Scientist: A tyrosine on a loop of the target, a PqqD family protein from Bacteroidota, lies against a helix of this 72-residue minibinder.

Target: MRLKEQFSIRNIGGEYMMVSQSGSGLDYTRVVTLNHTAAFLVESVIQKDFTEEDLIDLLVEKYDVARDVAAKDVQALVGTLLKEGLVEKQE

Starting binder: SLTERLFRETTRLILPVFARLKAIARRSGNVAEDTGDNAIFNFDESDPEVKRLVGIFGSLMDRWFALDARLN

The predicted pose of the binder on its target:
């Protein structure tokens, strides 16, 4: 799967905000706020193809967490991104 | 530096505008949230107050990005 469009993600005063580019500028009518862990995952895969397993591996490697805990967090994030149309499936 | 001061001031101005937009979106059901504090806000510009706030927010965000680029 792949993030639709190029996103800009930044920590703004303690808020991790992700804003997509639309047309000639950024689309400020749709803003994603992410916790620190989710921001790390998204930043790691901007402009890249990825799988849920890739995200789980990133969490396990970066944080000392059990794989089943990481899998639940990844499934929640990816499920939300898919439901809201922010990622597209490959193949 | 002046650039750093403007950057901090711009950041300070963004947060309350964004908080107002988030509050409106939550009351209107224009948000998808999860239990991990991740959220997707859809600001419905058919509401004139939302349209006004998005205009302010967008101008501040554009300024913030320009200042951030100069500081890096």

What surrounds that tyrosine?

Colleague: It is target Tyr28, met by binder Val54, Phe57, Met61 and Asp62 on the second helix. The first helix covers target Ile12 and Met17, while a short binder strand pairs with the backbone of target Val31 and Thr33. All structures and binding outcomes here are computed predictions, not measurements.

Scientist: Each trial modifies the best binder so far, the parent sequence. Is Ile40Glu+Phe65Ile an improvement or a regression?

Colleague: Neither; predicted binding is on par, so the parent sequence stays. On the binder strand, Ile40 touches target Arg30, Val32, Glu84 and Leu86. Glutamate instead reaches target Thr80 and forms a salt bridge with Lys83, though near the like charge of Glu84. On the second helix, Ile65 keeps target Arg10 but loses Ser8 and Leu26. Gains and losses may cancel.

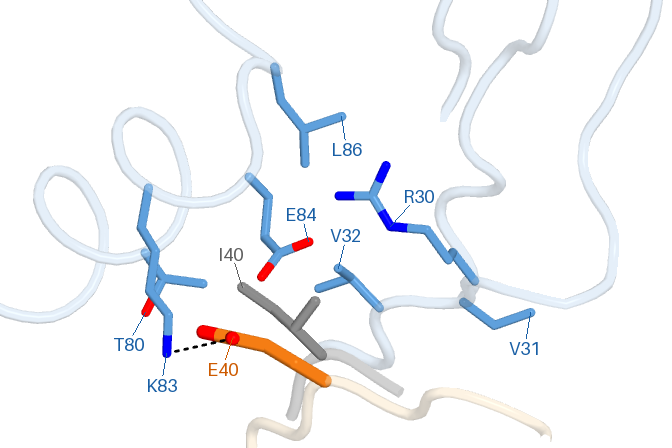
Ile40Glu, with the old side chain gray, the new one orange, and target residues including Val32, Lys83 and Glu84 blue. In every panel, a dashed line is a polar contact in that particular model; the text goes by what most predictions agree on, which may be fewer bonds.

Scientist: Would Asn38Met bind less well than the parent sequence?

Colleague: No, it is predicted to bind better, and it is carried forward. Asn38, on the binder strand, touches target Leu34 and hydrogen bonds to Asn35. Methionine gives up those bonds and settles among target Val32, Leu34, Leu77, Thr80 and Leu81. Its flexible, nonpolar chain probably suits this largely hydrophobic pocket. Meanwhile, binder Asp37 takes over hydrogen bonding to target Asn35.

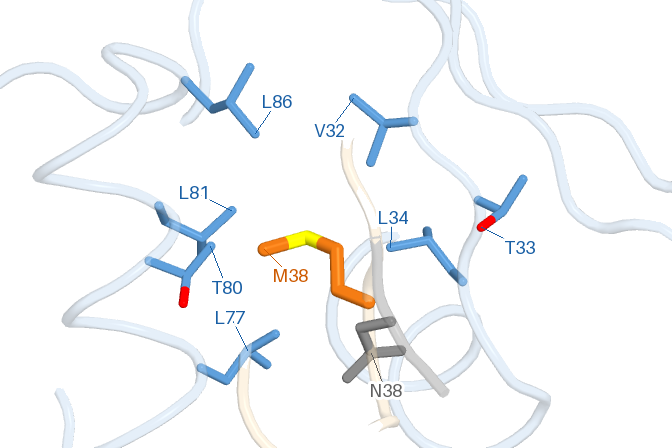
Asn38Met among target Val32, Leu34, Leu77, Thr80 and Leu81.

Scientist: Is Phe43Tyr+Glu45Gln an improvement?

Colleague: No, it is a large predicted step backward and is dropped. Both binder loop positions still touch target Thr29, and Tyr43 keeps the backbone bond there and the contact with target Val31. These contacts don't explain the decline. Burying a new hydroxyl or removing a charge could be costly, but neither replacement is tested alone.

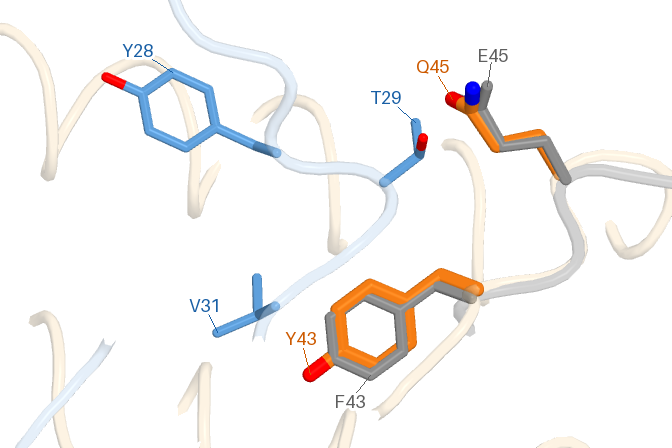
Phe43Tyr+Glu45Gln beside target Tyr28, Thr29 and Val31.

Scientist: Does Ala39Ser bind more tightly or more loosely?

Colleague: Neither; it is expected to bind about as well, so alanine stays. Either residue on the binder strand makes a backbone hydrogen bond with target Thr33. Strand pairing uses main-chain atoms, which may be why a small added hydroxyl matters little.

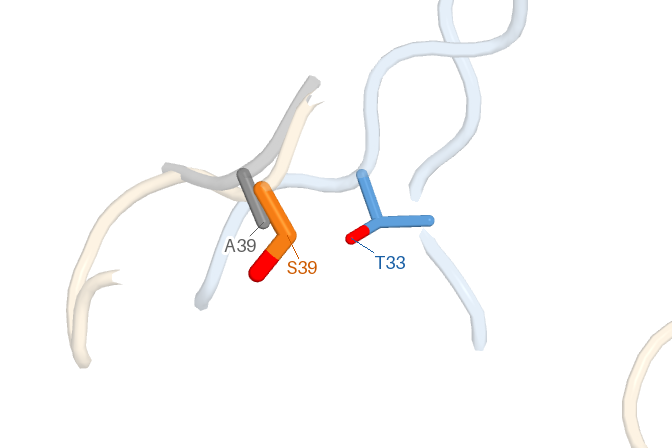
Ala39Ser opposite target Thr33.

Scientist: Does Thr11Val+Asp37Gly improve binding or set it back?

Colleague: The prediction is level, and neither is kept. Valine, shaped much like threonine, preserves the first helix's contact with target Ile12. In the binder loop, glycine loses aspartate's side-chain bond to target Asn35 but retains the backbone bond. It also removes a negative charge near target Asp73, possibly compensating.

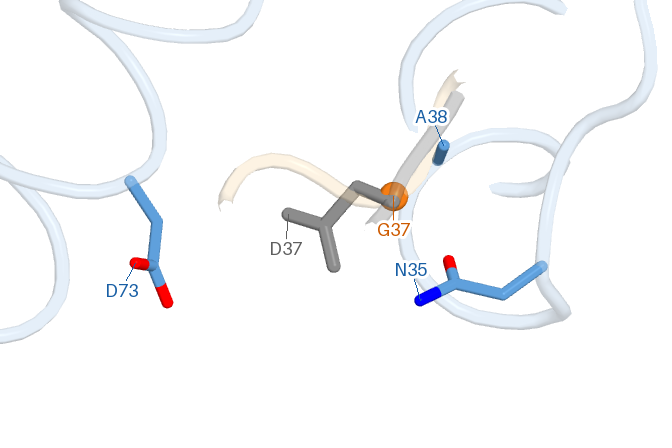
Asp37Gly near target Asn35, Ala38 and Asp73.

Scientist: Would Lys22Tyr bind less well?

Colleague: Yes, less well in the prediction, so lysine stays. From the first helix, Lys22 forms a salt bridge with target Glu15, whereas tyrosine finds no lasting contact. Binder Phe18 also loses touch with that glutamate. The likely cost is the missing charge pair, which a neutral ring cannot supply.

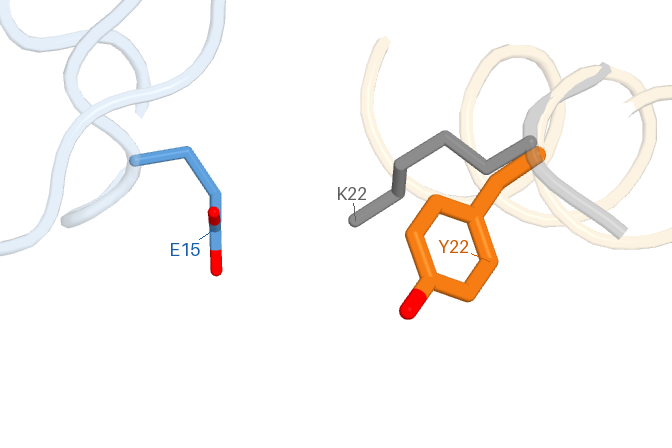
Lys22Tyr with target Glu15.

Scientist: Does Met38Tyr improve on the parent sequence?

Colleague: No, the computed result is a step backward, and methionine remains. Tyrosine still touches target Leu34, Leu77 and Thr80, and adds hydrogen bonds to Thr80 and the Ala76 backbone. However, it loses target Val32 and Leu81. A rigid ring seems to fit this pocket less well, despite the added bonds.

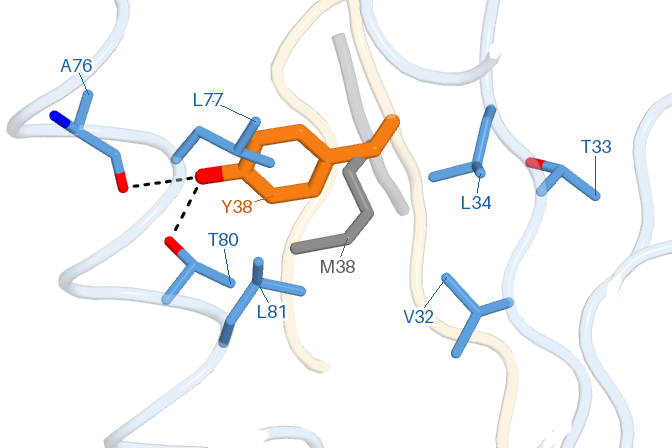
Met38Tyr among target Val32, Leu34, Ala76, Thr80 and Leu81.

Scientist: Is binding tighter or looser with Lys22Leu+Trp64Tyr?

Colleague: Looser, as modelled, so both are discarded. Leucine loses the salt bridge to target Glu15 and finds no stable partner. On the second helix, Tyr64 keeps tryptophan's contacts with target Arg10 and Ile12 and adds a hydrogen bond to the Asn11 backbone. Given Lys22Tyr, the lost charge is the likelier cause, though this trial cannot separate them.

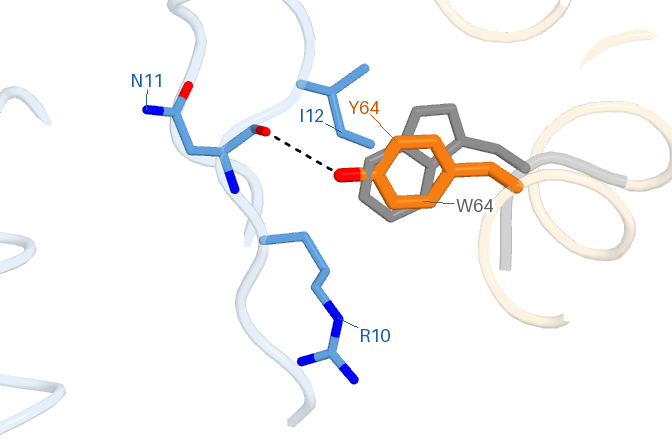
Trp64Tyr beside target Arg10, Asn11 and Ile12.

Scientist: Is Met38Glu an improvement or a regression?

Colleague: A predicted regression, so methionine stays again. Glutamate touches target Leu34 and Asn35 but abandons Val32, Leu77, Thr80 and Leu81. A carboxylate is costly to remove from water, which probably keeps it out of the hydrophobic pocket.

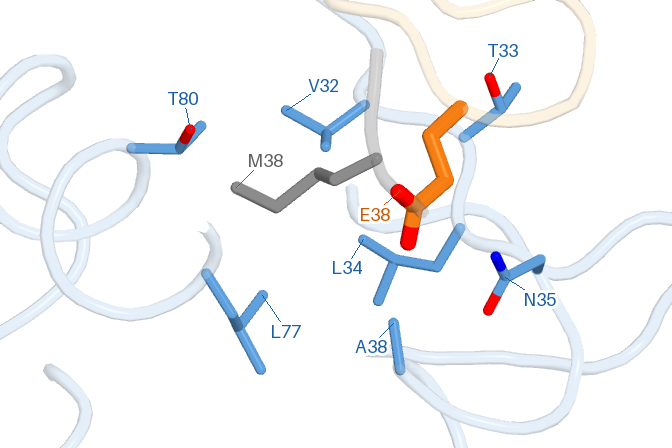
Met38Glu with target Val32, Leu34, Asn35, Leu77 and Thr80.

Scientist: Would Gly36Thr weaken binding?

Colleague: No, predicted binding is about the same, and the parent sequence stands. Glycine in this binder loop only grazes target Asn35, while threonine hydrogen bonds to it through the backbone. That extra bond brings no evident benefit.

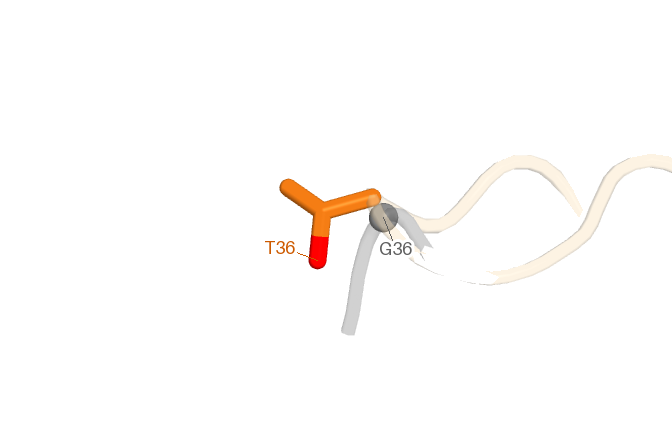
Gly36Thr, with no target residue close enough to be drawn.

Scientist: Is Ile40Gln+Gly58Tyr a step forward?

Colleague: No, it is computed to be on par and is set aside. Glutamine on the strand keeps target Val32 but loses Arg30 and Glu84. On the second helix, tyrosine rests against target Tyr28, which glycine hardly reaches, while binder Asp62 loses its packing there. The added bulk may simply trade one contact for another.

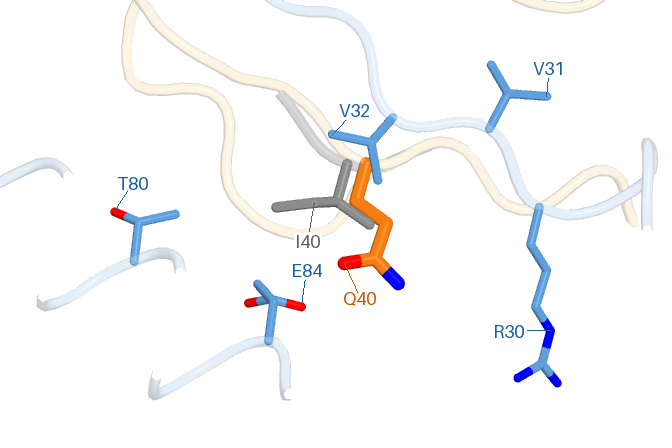
Ile40Gln near target Arg30, Val32 and Glu84.

Scientist: Does Phe18Leu+Ile40Val hold the target more tightly or more loosely?

Colleague: Neither, by prediction, so nothing is carried forward. Leucine on the first helix retains target Glu15 and Met17 but no longer reaches Val31 or Thr33. Valine on the strand retains target Val32 and Glu84 but loses Arg30. Smaller hydrophobic side chains apparently preserve enough packing.

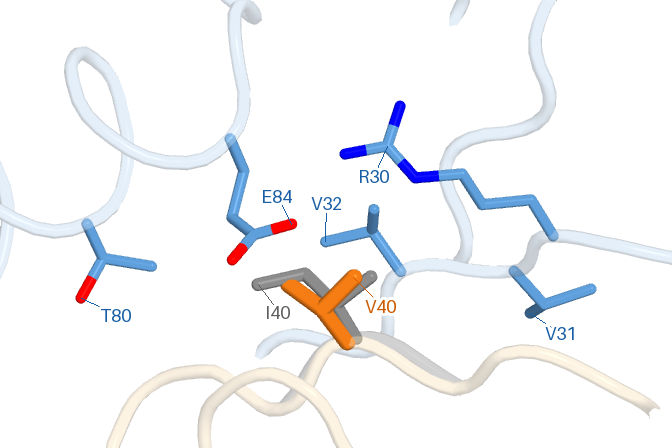
Ile40Val beside target Arg30, Val32 and Glu84.

Scientist: Is Pro16Lys+Asp37Gly a gain or a loss?

Colleague: Neither; modelled binding is level, and the pair is left behind. Position 16, on the first helix, has no persistent target contact as proline or lysine. Gly37 again keeps only the backbone bond to target Asn35. Both trials containing it suggest that the aspartate side chain is dispensable.

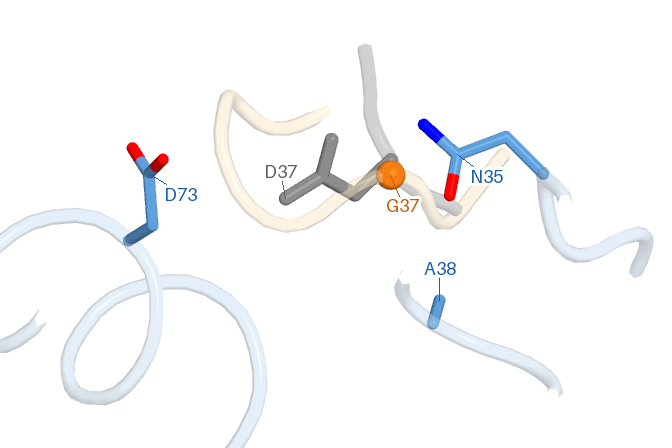
Asp37Gly with target Asn35, Ala38 and Asp73.

Scientist: Would Ala32Gly+Asp68Glu bind less well?

Colleague: No, it is expected to bind better, and both join the parent sequence. On the second helix, Glu68 keeps aspartate's salt bridge to target Arg10, and its longer chain also lies against that arginine. Binder loop position 32 only brushes target Glu84 either way, but neighboring Glu33 gains a salt bridge to target Lys83 and a backbone hydrogen bond to Glu84. Extra reach, a more flexible loop or both could be responsible.

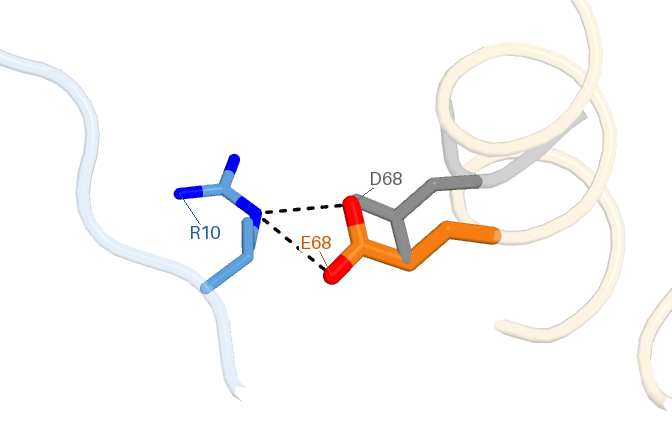
Asp68Glu beside target Arg10.

Scientist: Is Glu33Ala an improvement over that parent sequence?

Colleague: Yes, a predicted improvement, and it is kept. In the binder loop, alanine gives up contact with target Thr80 and the salt bridge to Lys83, yet retains the packing and backbone bond with target Glu84. It also removes a negative charge beside that glutamate. Relief of repulsion plausibly outweighs the lost bridge.

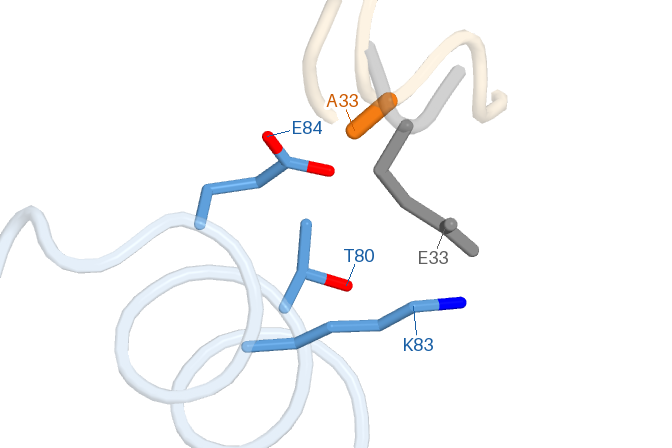
Glu33Ala near target Thr80, Lys83 and Glu84.

Scientist: Does Asp62Glu tighten or loosen binding?

Colleague: Neither; computed binding is much the same, so aspartate stays. Both acids, on the second helix, touch and hydrogen bond to target Tyr28. Added length seems to offer little when the shorter chain already makes the same contacts.

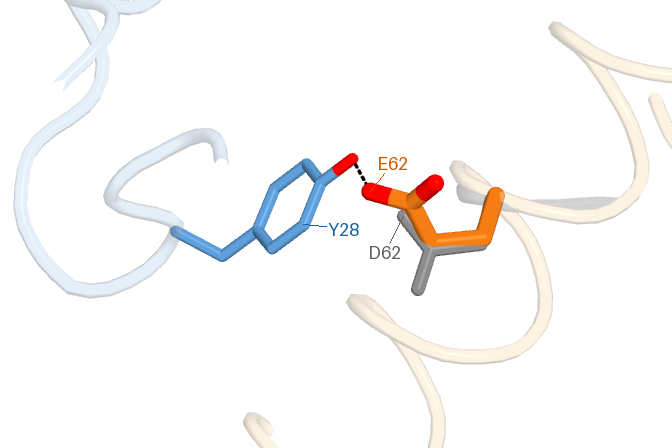
Asp62Glu beside target Tyr28.

Scientist: Is Leu15Val+Phe65Leu an improvement or a regression?

Colleague: It is predicted to be on par and is not adopted. On the first helix, Leu15 touches target Gly13 and Glu15, whereas valine scarcely reaches Gly13. On the second, Leu65 keeps target Arg10 but loses Leu26. Those contacts may be peripheral, or offset by binder Val54 now meeting target Tyr28.

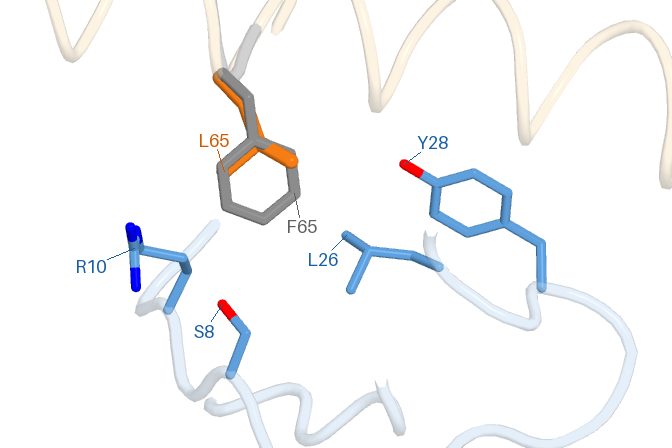
Phe65Leu among target Ser8, Arg10, Leu26 and Tyr28.

Scientist: Which design is best overall?

Colleague: The one carrying Ala32Gly+Glu33Ala+Asn38Met+Asp68Glu. It is predicted to bind far better than the starting binder, with a confidently modelled interface.

Final binder: SLTERLFRETTRLILPVFARLKAIARRSGNVGADTGDMAIFNFDESDPEVKRLVGIFGSLMDRWFALEARLN

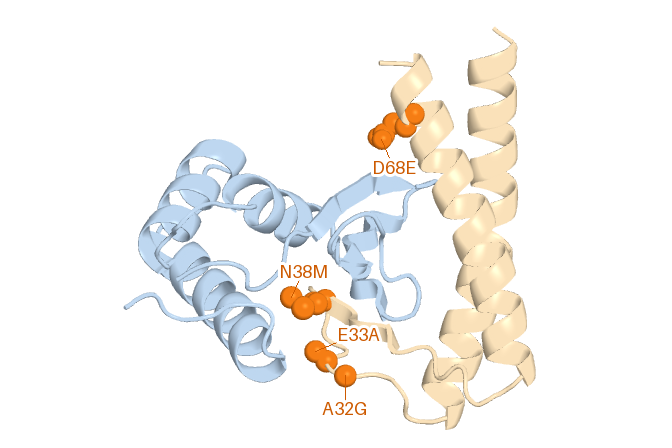
The whole final complex, with the target pale blue, the binder pale orange and side chains that differ from the start as orange spheres.

Scientist: What does this target want from a binder?

Colleague: The predictions favor a strand paired with the target's backbone through binder positions 39 and 41, flanked by hydrophobic side chains. Binder Phe18, Phe57, Met61 and Trp64 together cover target Ile12, Met17, Tyr28 and Val31, and either acid at binder position 62 can bond to that tyrosine.

The clearest preferences on the binder are flexible, nonpolar methionine at 38, positive lysine at 22 facing target Glu15, and alanine over glutamate at 33 beside target Glu84. Glutamate at 68, against target Arg10, is favored together with glycine at 32. Binder positions 37, 40 and 65 appear tolerant, though they vary only in paired replacements.

The predictions argue against tyrosine or glutamate at binder position 38, against losing the charge at 22, and most strongly against Phe43Tyr+Glu45Gln. An added hydrogen bond or salt bridge is no assurance of a gain here, especially if it costs hydrophobic packing or brings like charges together.